Substitutions in a minibinder against an AA1-like domain-containing protein

The target was an AA1-like domain-containing protein from Pleosporineae.

Target sequence: MQFTTALFALAAATAANAASDLGAWNVTIESNSAANGYKSRTVLADFASDAYAGDDVIRTVCKYEFIPGADGAKETESCEPNTFSYEYDGTTVKVQQNIEKPNPMTVFGEAPLTQTMQPGGAGRSYKGNAIFDATRAIA

Starting binder sequence: QKVTLELNSENLSYEQQKQYLKLFFKLSGGKVADKNVDVKKMSDKELDEFIEKLLKEYPDGITLTIKN

The two are predicted to dock like this:
């Protein structure tokens, strides 16, 4: 078992500015479902930081699909690039991103994300967006 | 708001751990309130020595937490 000793450091000279210094995400989640049990989800995630700005913003697309079937349901999910992953429980999105700049690390963030029904769709379509900072890093 | 860095000493050399701590102090605005120390005022040599003391004090790993 690894013993971890916490060192608690406070920035005493300034109100701690939101340290989007680890980076921040703009996440959009669209969910679709049909009466036969079919479900799909698309996640768009843009990661930006001082090291990943402008054309260097990391843009990820994740696709989830659930296809019902009498011989067993088929379920797939993938993200491109695969350096990003997420969990969404309908209320809170949790994300992680492998990055290489300024130094190799994994950054994490989470936020509430509420989806609302989209007009004009066949079946049920819901969409939501959240913009939030990375708040944890592991190296 | 709370920002946390965890260094995994099993996967990082001593020099890599120093480099990550320097990065994190830069991200924290350079102040260590509980120690009444402002790392932005340190020379590179003084900062290296401070970080080496921290790594010796906490050989099993370091977790830094910064509150907004």
């Amino acid at each position: 078992m690894q013993f971890t000793t916490a060192l608690f450091a406070l920035a005493a000279a300034t109100a701690a500015n939101a340290a989007s210094d680890l980076g921040a995400w703009n996440v959009t989640i669209e969910s679709n479902s049909a009466a036969n049990g079919y479900k799909s989800r698309t996640v768009l995630a843009d990661f930006a930081s001082d090291a990943y700005a402008g054309d260097d913003v990391i843009r990820t697309v994740c696709k989830y699909e659930f296809i019902p079937g009498a011989d067993g349901a088929k379920e797939t999910e993938s993200c491109e690039p695969n350096t990003f992953s997420y969990e969404y429980d309908g209320t809170t999105v949790k994300v992680q991103q492998n990055i290489e700049k300024p130094n190799p690390m994994t950054v994490f963030g989470e936020a509430p994300l509420t989806q609302t029904m989209q007009p004009g769709g066949a079946g049920r379509s819901y969409k939501g967006n959240a913009i939030f900072d990375a708040t944890r890093a592991i190296a | 708001q709370k920002v946390t860095l965890e260094l995994n000493s099993e996967n990082l050399s001593y020099e890599q751990q120093k480099q990550y701590l320097k990065l994190f102090f830069k991200l924290s605005g350079g102040k260590v309130a509980d120690k009444n120390v402002d790392v932005k005022k340190m020379s590179d040599k003084e900062l290296d020595e401070f970080i080496e003391k921290l790594l010796k004090e906490y050989p099993d790993g370091i977790t830094l937490t910064i509150k907004n």

All structures and binding outcomes described here were computed predictions, not measurements.

The first trial put p.Phe24Gln into the starting binder, which served as the initial template (the best design so far). Phe24, in the binder's first helix, had no steady target contact. The predicted outcome was a loss in binding. The variant could not be placed on the target with confidence, so the contacts gave no explanation, though a polar glutamine may have disturbed hydrophobic packing around the helix.

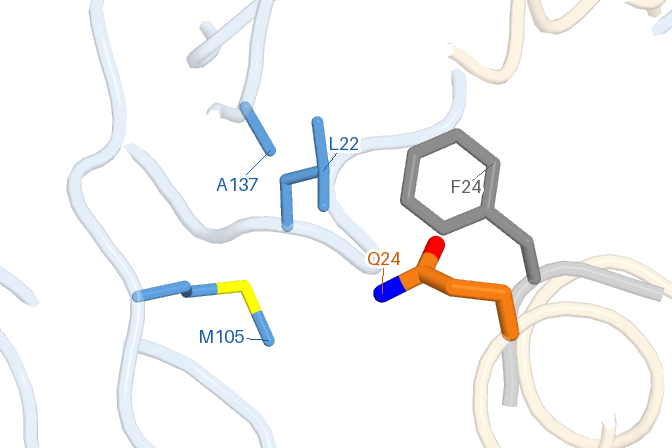
The p.Phe24Gln variant laid onto the template's pose, with the old side chain gray, the new one orange, and target Leu22, Met105 and Ala137 blue. Dashes in these pictures mark polar contacts in a single prediction; a bond that most other predictions lack is treated as absent in the text.

The second trial was p.Lys2Arg + p.Leu23Met. Lys2, in the binder's first strand, grazed target Thr135, while Leu23 in the helix rested against target Pro102 and Asn103. Introduced into the template, the pair produced a predicted gain and was kept. The pose shifted, Met23 additionally reached target Met105, and binder Gln19 formed a hydrogen bond to target Asn103. Arg2 remained peripheral. The longer, flexible methionine plausibly fitted this patch better, although neither substitution was tested alone.

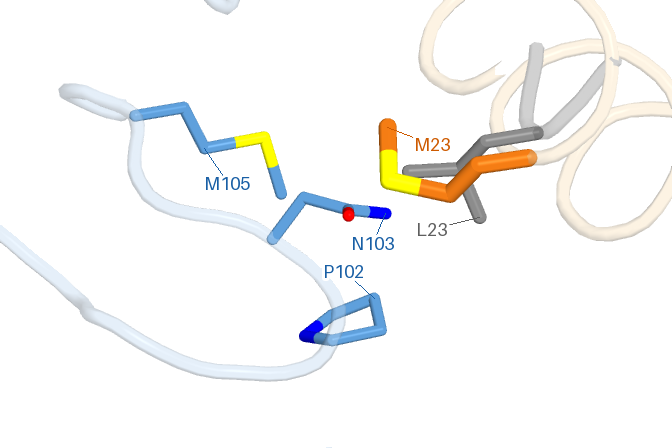
The p.Leu23Met substitution beside target Pro102, Asn103 and Met105.

Next, p.Arg2Glu reversed the charge of a residue that only brushed target Thr135. Basically, it pushed modelled binding upward, and the variant became the template. Glu2 had just as little contact, and the hydrogen bond from binder Gln19 disappeared, so the contacts did not explain the gain.

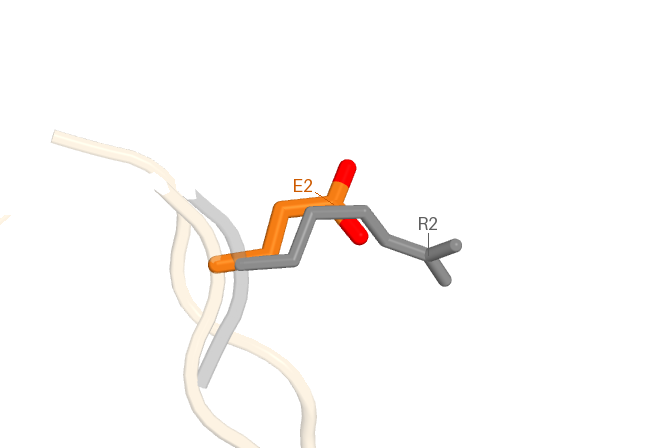
The p.Arg2Glu substitution, with no target residue near enough to draw.

The fourth trial was p.Leu27Asn + p.Ser28Asn. Leu27, at the end of the helix, lightly touched target Asp21 and Pro102, and Ser28 in the following loop lay against Asp21 and hydrogen-bonded to it. Compared with the template, the computed outcome was a loss. Both asparagines contacted Asp21, but the hydrogen bond was gone. Added packing elsewhere, of binder Leu12 on target Ala139 and binder Tyr20 on target Met105, apparently could not offset making this end of the helix more polar.

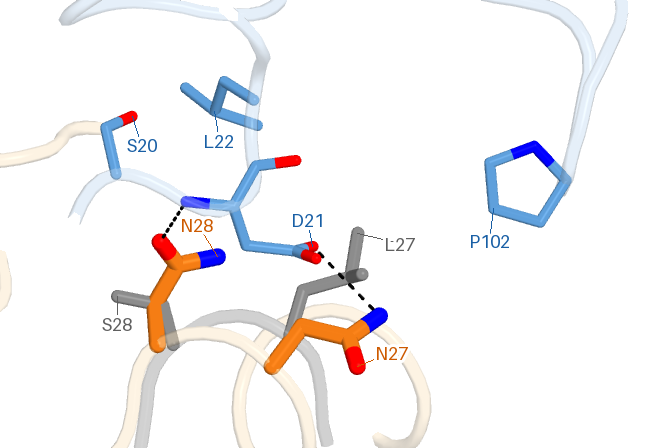
The p.Leu27Asn + p.Ser28Asn pair with target Ser20, Asp21, Leu22 and Pro102.

The fifth trial, p.Leu27Ile, changed only the leucine that skimmed target Asp21 and Pro102. It produced no net change in predicted binding, and Leu27 stayed. Ile27 settled against Asp21, and binder Leu12 met target Ala139. One aliphatic side chain could seemingly stand in for another of the same size.

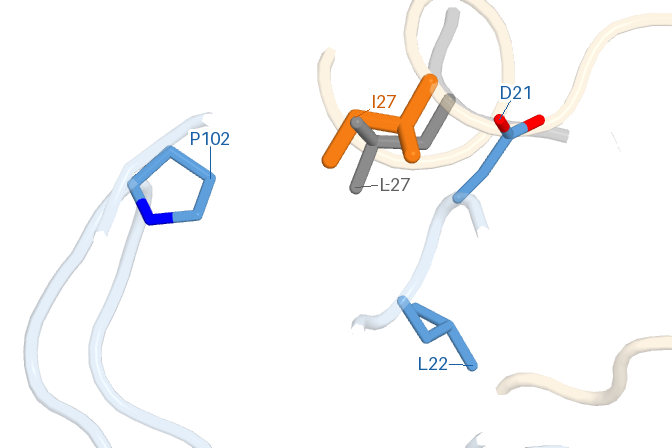
The p.Leu27Ile substitution near target Asp21, Leu22 and Pro102.

Then p.Ser28Val replaced the serine that hydrogen-bonded to target Asp21. This pushed predicted binding upward and was carried forward. Val28 gave up the hydrogen bond but packed against both Asp21 and Leu22 of the target. Nonpolar contact with Leu22 was probably worth more than a polar bond that water could also supply.

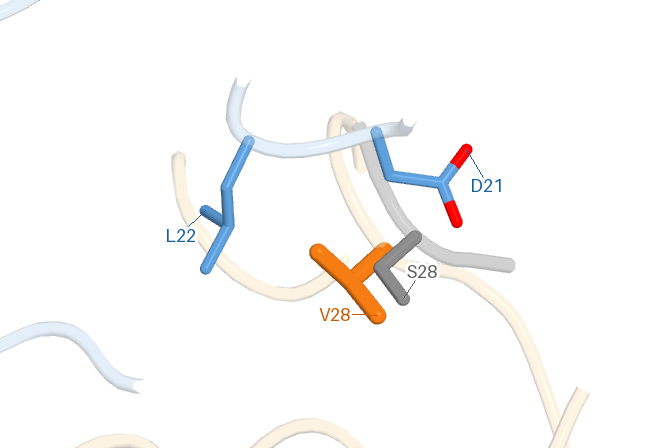
The p.Ser28Val substitution with target Asp21 and Leu22.

The seventh trial was p.Tyr20Met. From the binder's helix, Tyr20 lay against target Asn103, Pro104 and Ala139 and hydrogen-bonded to the Pro104 backbone. The modelled outcome against the template was a large loss. Met20 still reached Asn103 and Ala139 but lost both interactions with Pro104. Binder Phe24 picked up target Ala139, while binder Leu5 left target Ala137. Methionine likely could replace neither the broad ring nor the hydroxyl at its tip.

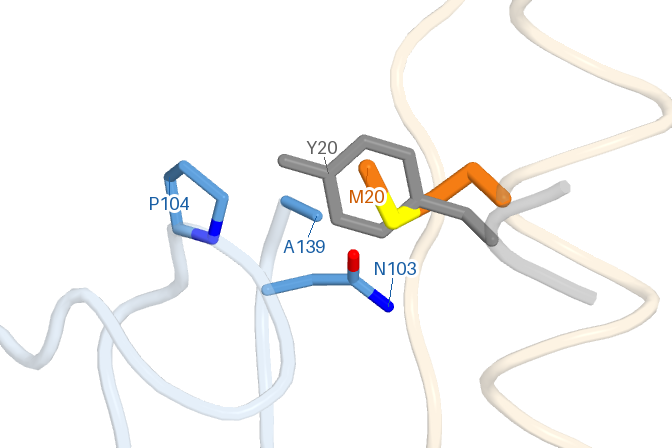
The p.Tyr20Met substitution beside target Asn103, Pro104 and Ala139.

In the eighth trial, p.Leu27Arg replaced a leucine that by now sat against target Pro102. Introduced into the template, it left predicted binding about the same and was not adopted. Arg27 kept the Pro102 contact and added a salt bridge to target Asp50. Its aliphatic stem may have mimicked leucine, with the salt bridge doing little more than repaying the cost of desolvating and ordering the side chain.

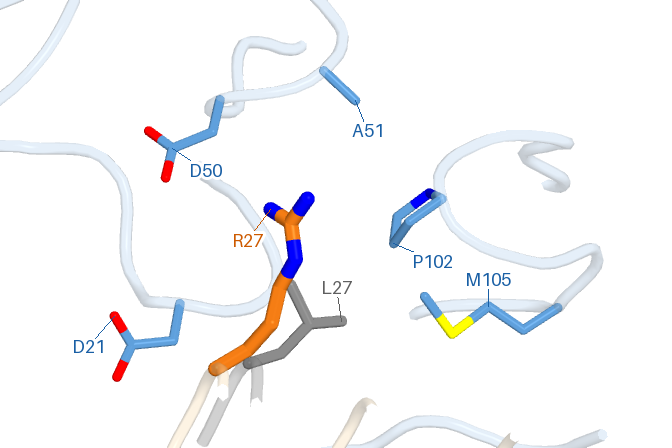
The p.Leu27Arg substitution with target Asp21, Asp50, Pro102 and Met105.

The ninth trial, p.Leu27Gln + p.Asp38Glu, changed the leucine on target Pro102 along with a binder loop residue that had no lasting target contact. Basically, the pair pushed computed binding far downward. Gln27 only grazed target Asp21 and Pro102, and Glu38 stayed out of contact. Weaker packing at position 27 was the likelier cause, though the loop substitution could not be excluded.

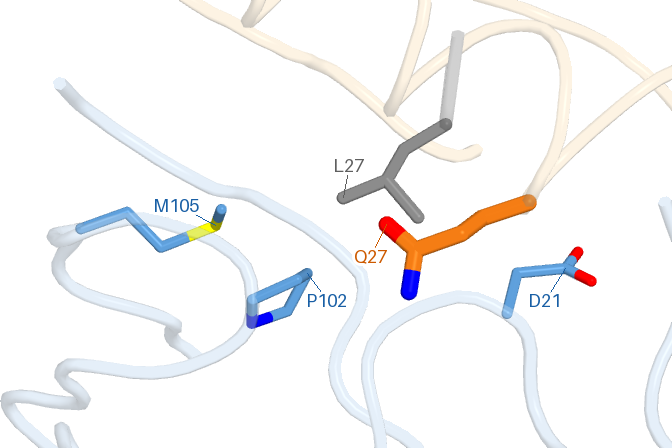
The p.Leu27Gln substitution near target Asp21, Pro102 and Met105.

The tenth trial was p.Gln1Met + p.Phe24Ala. The binder's Gln1 brushed target Asp133 and Ala134, and Phe24 still had no steady partner on the target. Relative to the template, the predicted outcome was a large loss, and no reliable pose emerged. The substitutions were not separated, but the resemblance to p.Phe24Gln suggested that the phenyl ring helped hold the binding surface in shape.

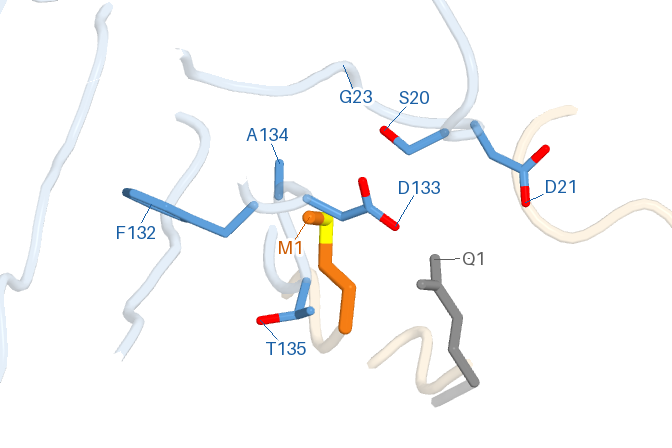
The p.Gln1Met substitution laid onto the template's pose, near target Asp21, Asp133, Ala134 and Thr135.

Next, p.Leu27Asn alone replaced the leucine resting on target Pro102. In the template, it produced a loss in modelled binding. Asn27 made backbone-to-backbone hydrogen bonds with target Ser20 and Asp21 but no longer touched Pro102. Those bonds apparently did not make up for exchanging a hydrophobic side chain for a short amide.

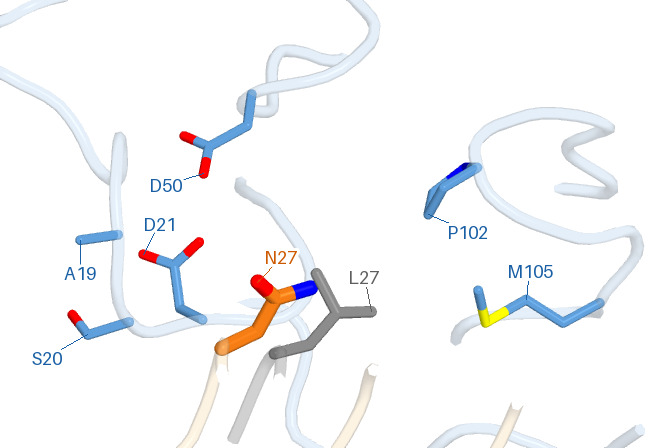
The p.Leu27Asn substitution with target Ser20, Asp21, Asp50 and Pro102.

The twelfth trial was p.Glu6Arg + p.Leu7Val, in the binder's first strand. Glu6 formed a salt bridge with target Arg136, lay against Ile138, and paired through its backbone with Ala137 and Ala139. Leu7 hardly touched target Ala139. Together the substitutions pushed predicted binding upward, and both joined the template. Arg6 lost the salt bridge but kept the other contacts, and Val7 stayed marginal. Binder Leu5 moved from target Ala137 to Leu22, binder Asn8 gained a hydrogen bond to the target Ala139 backbone, and binder Phe24 reached target Met105. A small resettling of strand and helix may have outweighed the lost charge pair, but neither substitution could be credited alone.

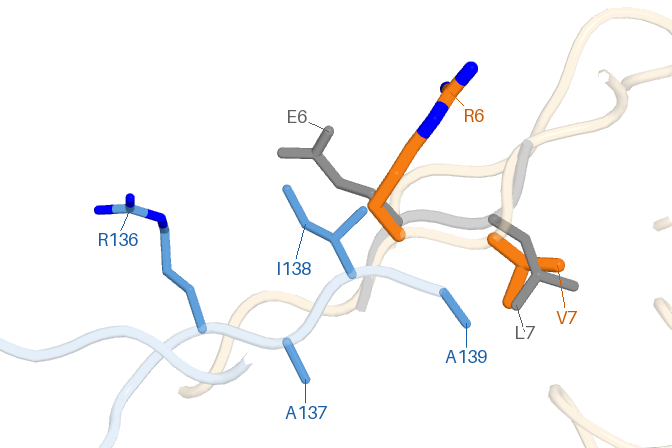
The p.Glu6Arg + p.Leu7Val pair alongside target Arg136, Ala137, Ile138 and Ala139.

Then came p.Asn8Met + p.Leu27Tyr. Asn8, in the loop after the strand, hydrogen-bonded to target Ala139 through both backbone and side chain, and Leu27 contacted target Pro102. The computed outcome against the template was a large loss. Met8 kept only the backbone pairing, while Tyr27 still met Pro102. Binder Leu5 slipped from target Leu22 back to Ala137, and binder Arg6 and Met23 lost target Ile138 and Asn103, respectively. The missing amide, the bulkier ring or both may have unseated the binder.

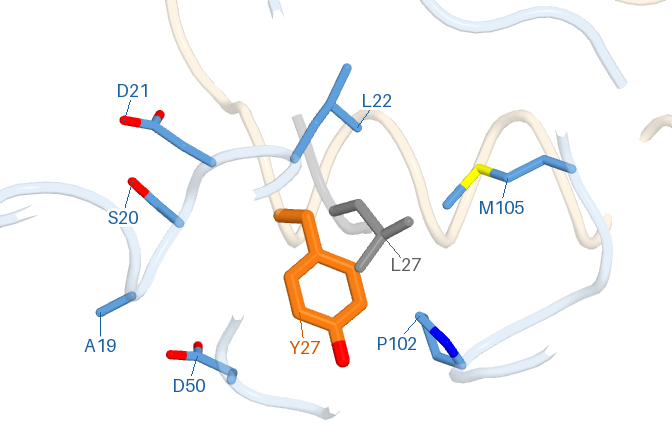
The p.Leu27Tyr substitution among target Asp21, Leu22, Asp50, Pro102 and Met105.

The fourteenth trial was p.Phe24Tyr + p.Leu27Ala. Phe24 now nestled against target Met105, Ala137 and Ala139, and Leu27 against target Pro102. Introduced into the template, the pair produced a large predicted loss. With no trustworthy pose, the cause was uncertain. A hydroxyl in a nonpolar site and a gap left by alanine were both plausible.

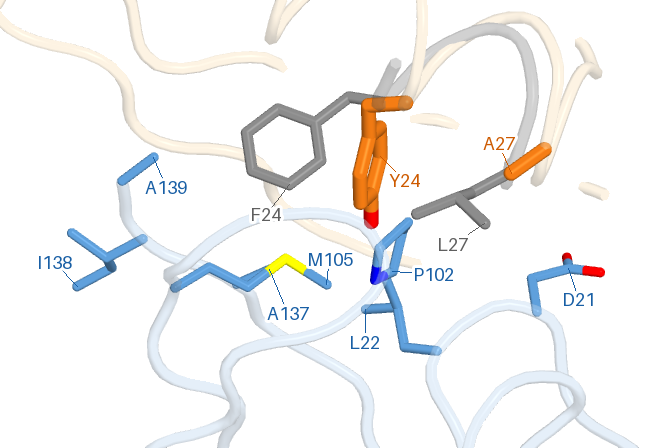
The p.Phe24Tyr + p.Leu27Ala pair laid onto the template's pose, with target Pro102, Met105, Ala137 and Ala139.

The fifteenth trial, p.Leu27Val + p.Asn68Leu, altered the leucine on target Pro102 and the binder's last residue, which hydrogen-bonded from the second strand to target Asp21. Basically, it pushed expected binding far downward, and the complex could not be modelled confidently. Valine may have been too short, and a leucine side chain cannot hydrogen-bond to aspartate, but their separate effects were unknown.

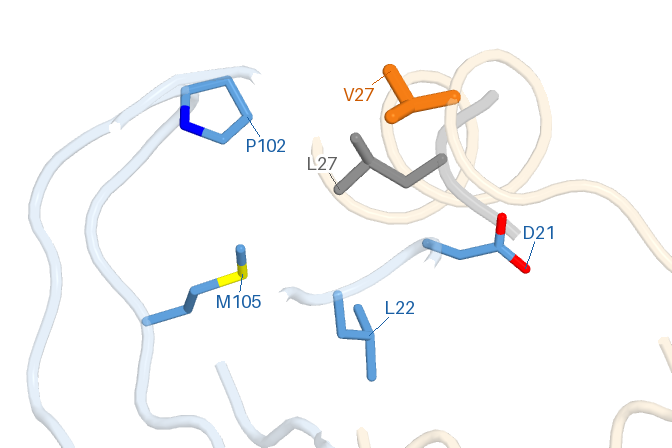
The p.Leu27Val substitution laid onto the template's pose, near target Asp21, Leu22, Pro102 and Met105.

Next, p.Leu27His changed only the binder residue leaning on target Pro102. Compared with the template, the predicted outcome was a large loss. His27 left Pro102 and merely brushed target Asp21. Binder Thr4 and Phe24 lost their packing with target Arg136 and Met105, respectively, and binder Leu5 traded target Leu22 for Ala137. A rigid, polar ring here seemed to disturb the fit well beyond its own site.

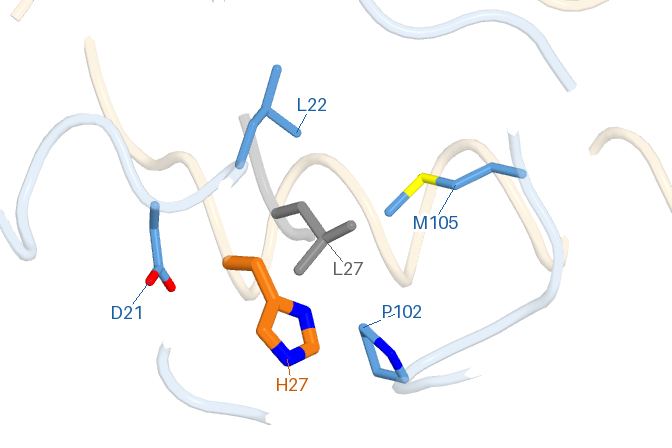
The p.Leu27His substitution with target Asp21, Leu22, Pro102 and Met105.

The seventeenth trial was p.Arg6Glu + p.Tyr20Leu. Arg6 paired with the target backbone and touched Ile138, while Tyr20 contacted target Asn103, Pro104 and Ala139 and hydrogen-bonded to Pro104. In the template, the pair produced a large loss in computed binding. Glu6 regained the salt bridge to target Arg136, but Leu20 reached only Ala139, and the contacts that binder Leu5, Asn8 and Phe24 had gained in the twelfth trial vanished. Given p.Tyr20Met, removing tyrosine was probably a major cause, although Glu6 may have contributed.

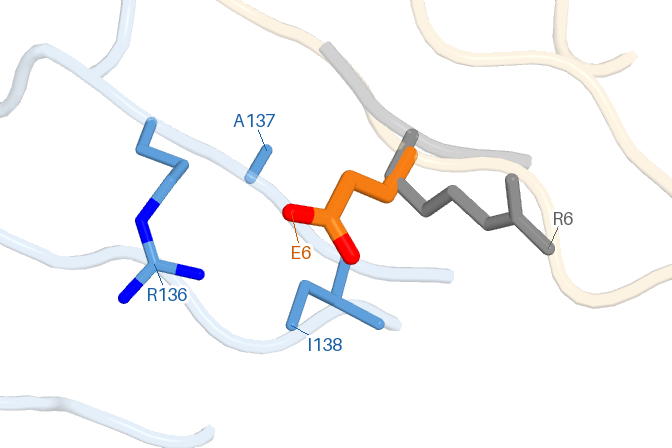
The p.Arg6Glu substitution beside target Arg136, Ala137 and Ile138.

The best design overall was the template from the twelfth trial. It differed from the start by p.Lys2Glu + p.Glu6Arg + p.Leu7Val + p.Leu23Met + p.Ser28Val and was predicted to bind far better, with a confidently modelled interface.

Final binder sequence: QEVTLRVNSENLSYEQQKQYLKMFFKLVGGKVADKNVDVKKMSDKELDEFIEKLLKEYPDGITLTIKN

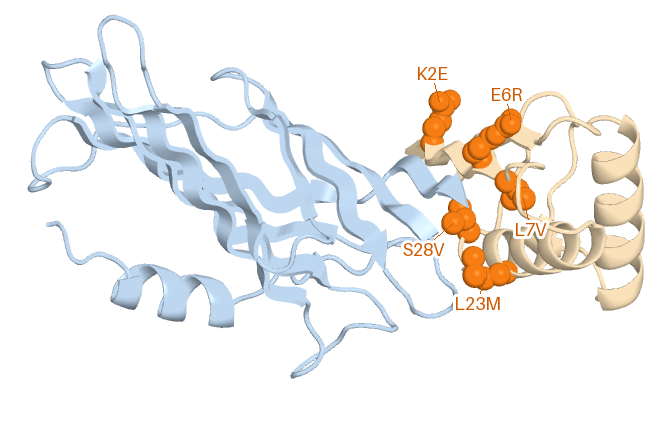
The whole final complex, with the target pale blue, the binder pale orange, and side chains that differ from the start as orange spheres.

The predictions favored a binder that paired its backbone, at positions 4, 6 and 8, with the target strand from Thr135 to Ala139. Hydrophobic binder residues Val3, Leu5 and Val28 gathered around target Leu22, while the amides of binder Asn8 and Asn68 bonded to target Ala139 and Asp21, respectively. On the binder's helix, the favored side chains were tyrosine at 20 for packing and hydrogen bonding with target Pro104, methionine at 23 and phenylalanine at 24 around target Met105, and leucine at 27 beside target Pro102. Isoleucine and arginine, both with substantial aliphatic portions, were tolerated at 27.

The predictions argued against replacing binder Tyr20 or Phe24 and against asparagine or histidine at 27. Glutamine, tyrosine, alanine and valine at 27, and removal of Asn8 or Asn68, also fared poorly but were tried only in pairs. Overall, the models favored strand pairing and close nonpolar packing, and no variant that added a salt bridge came out ahead.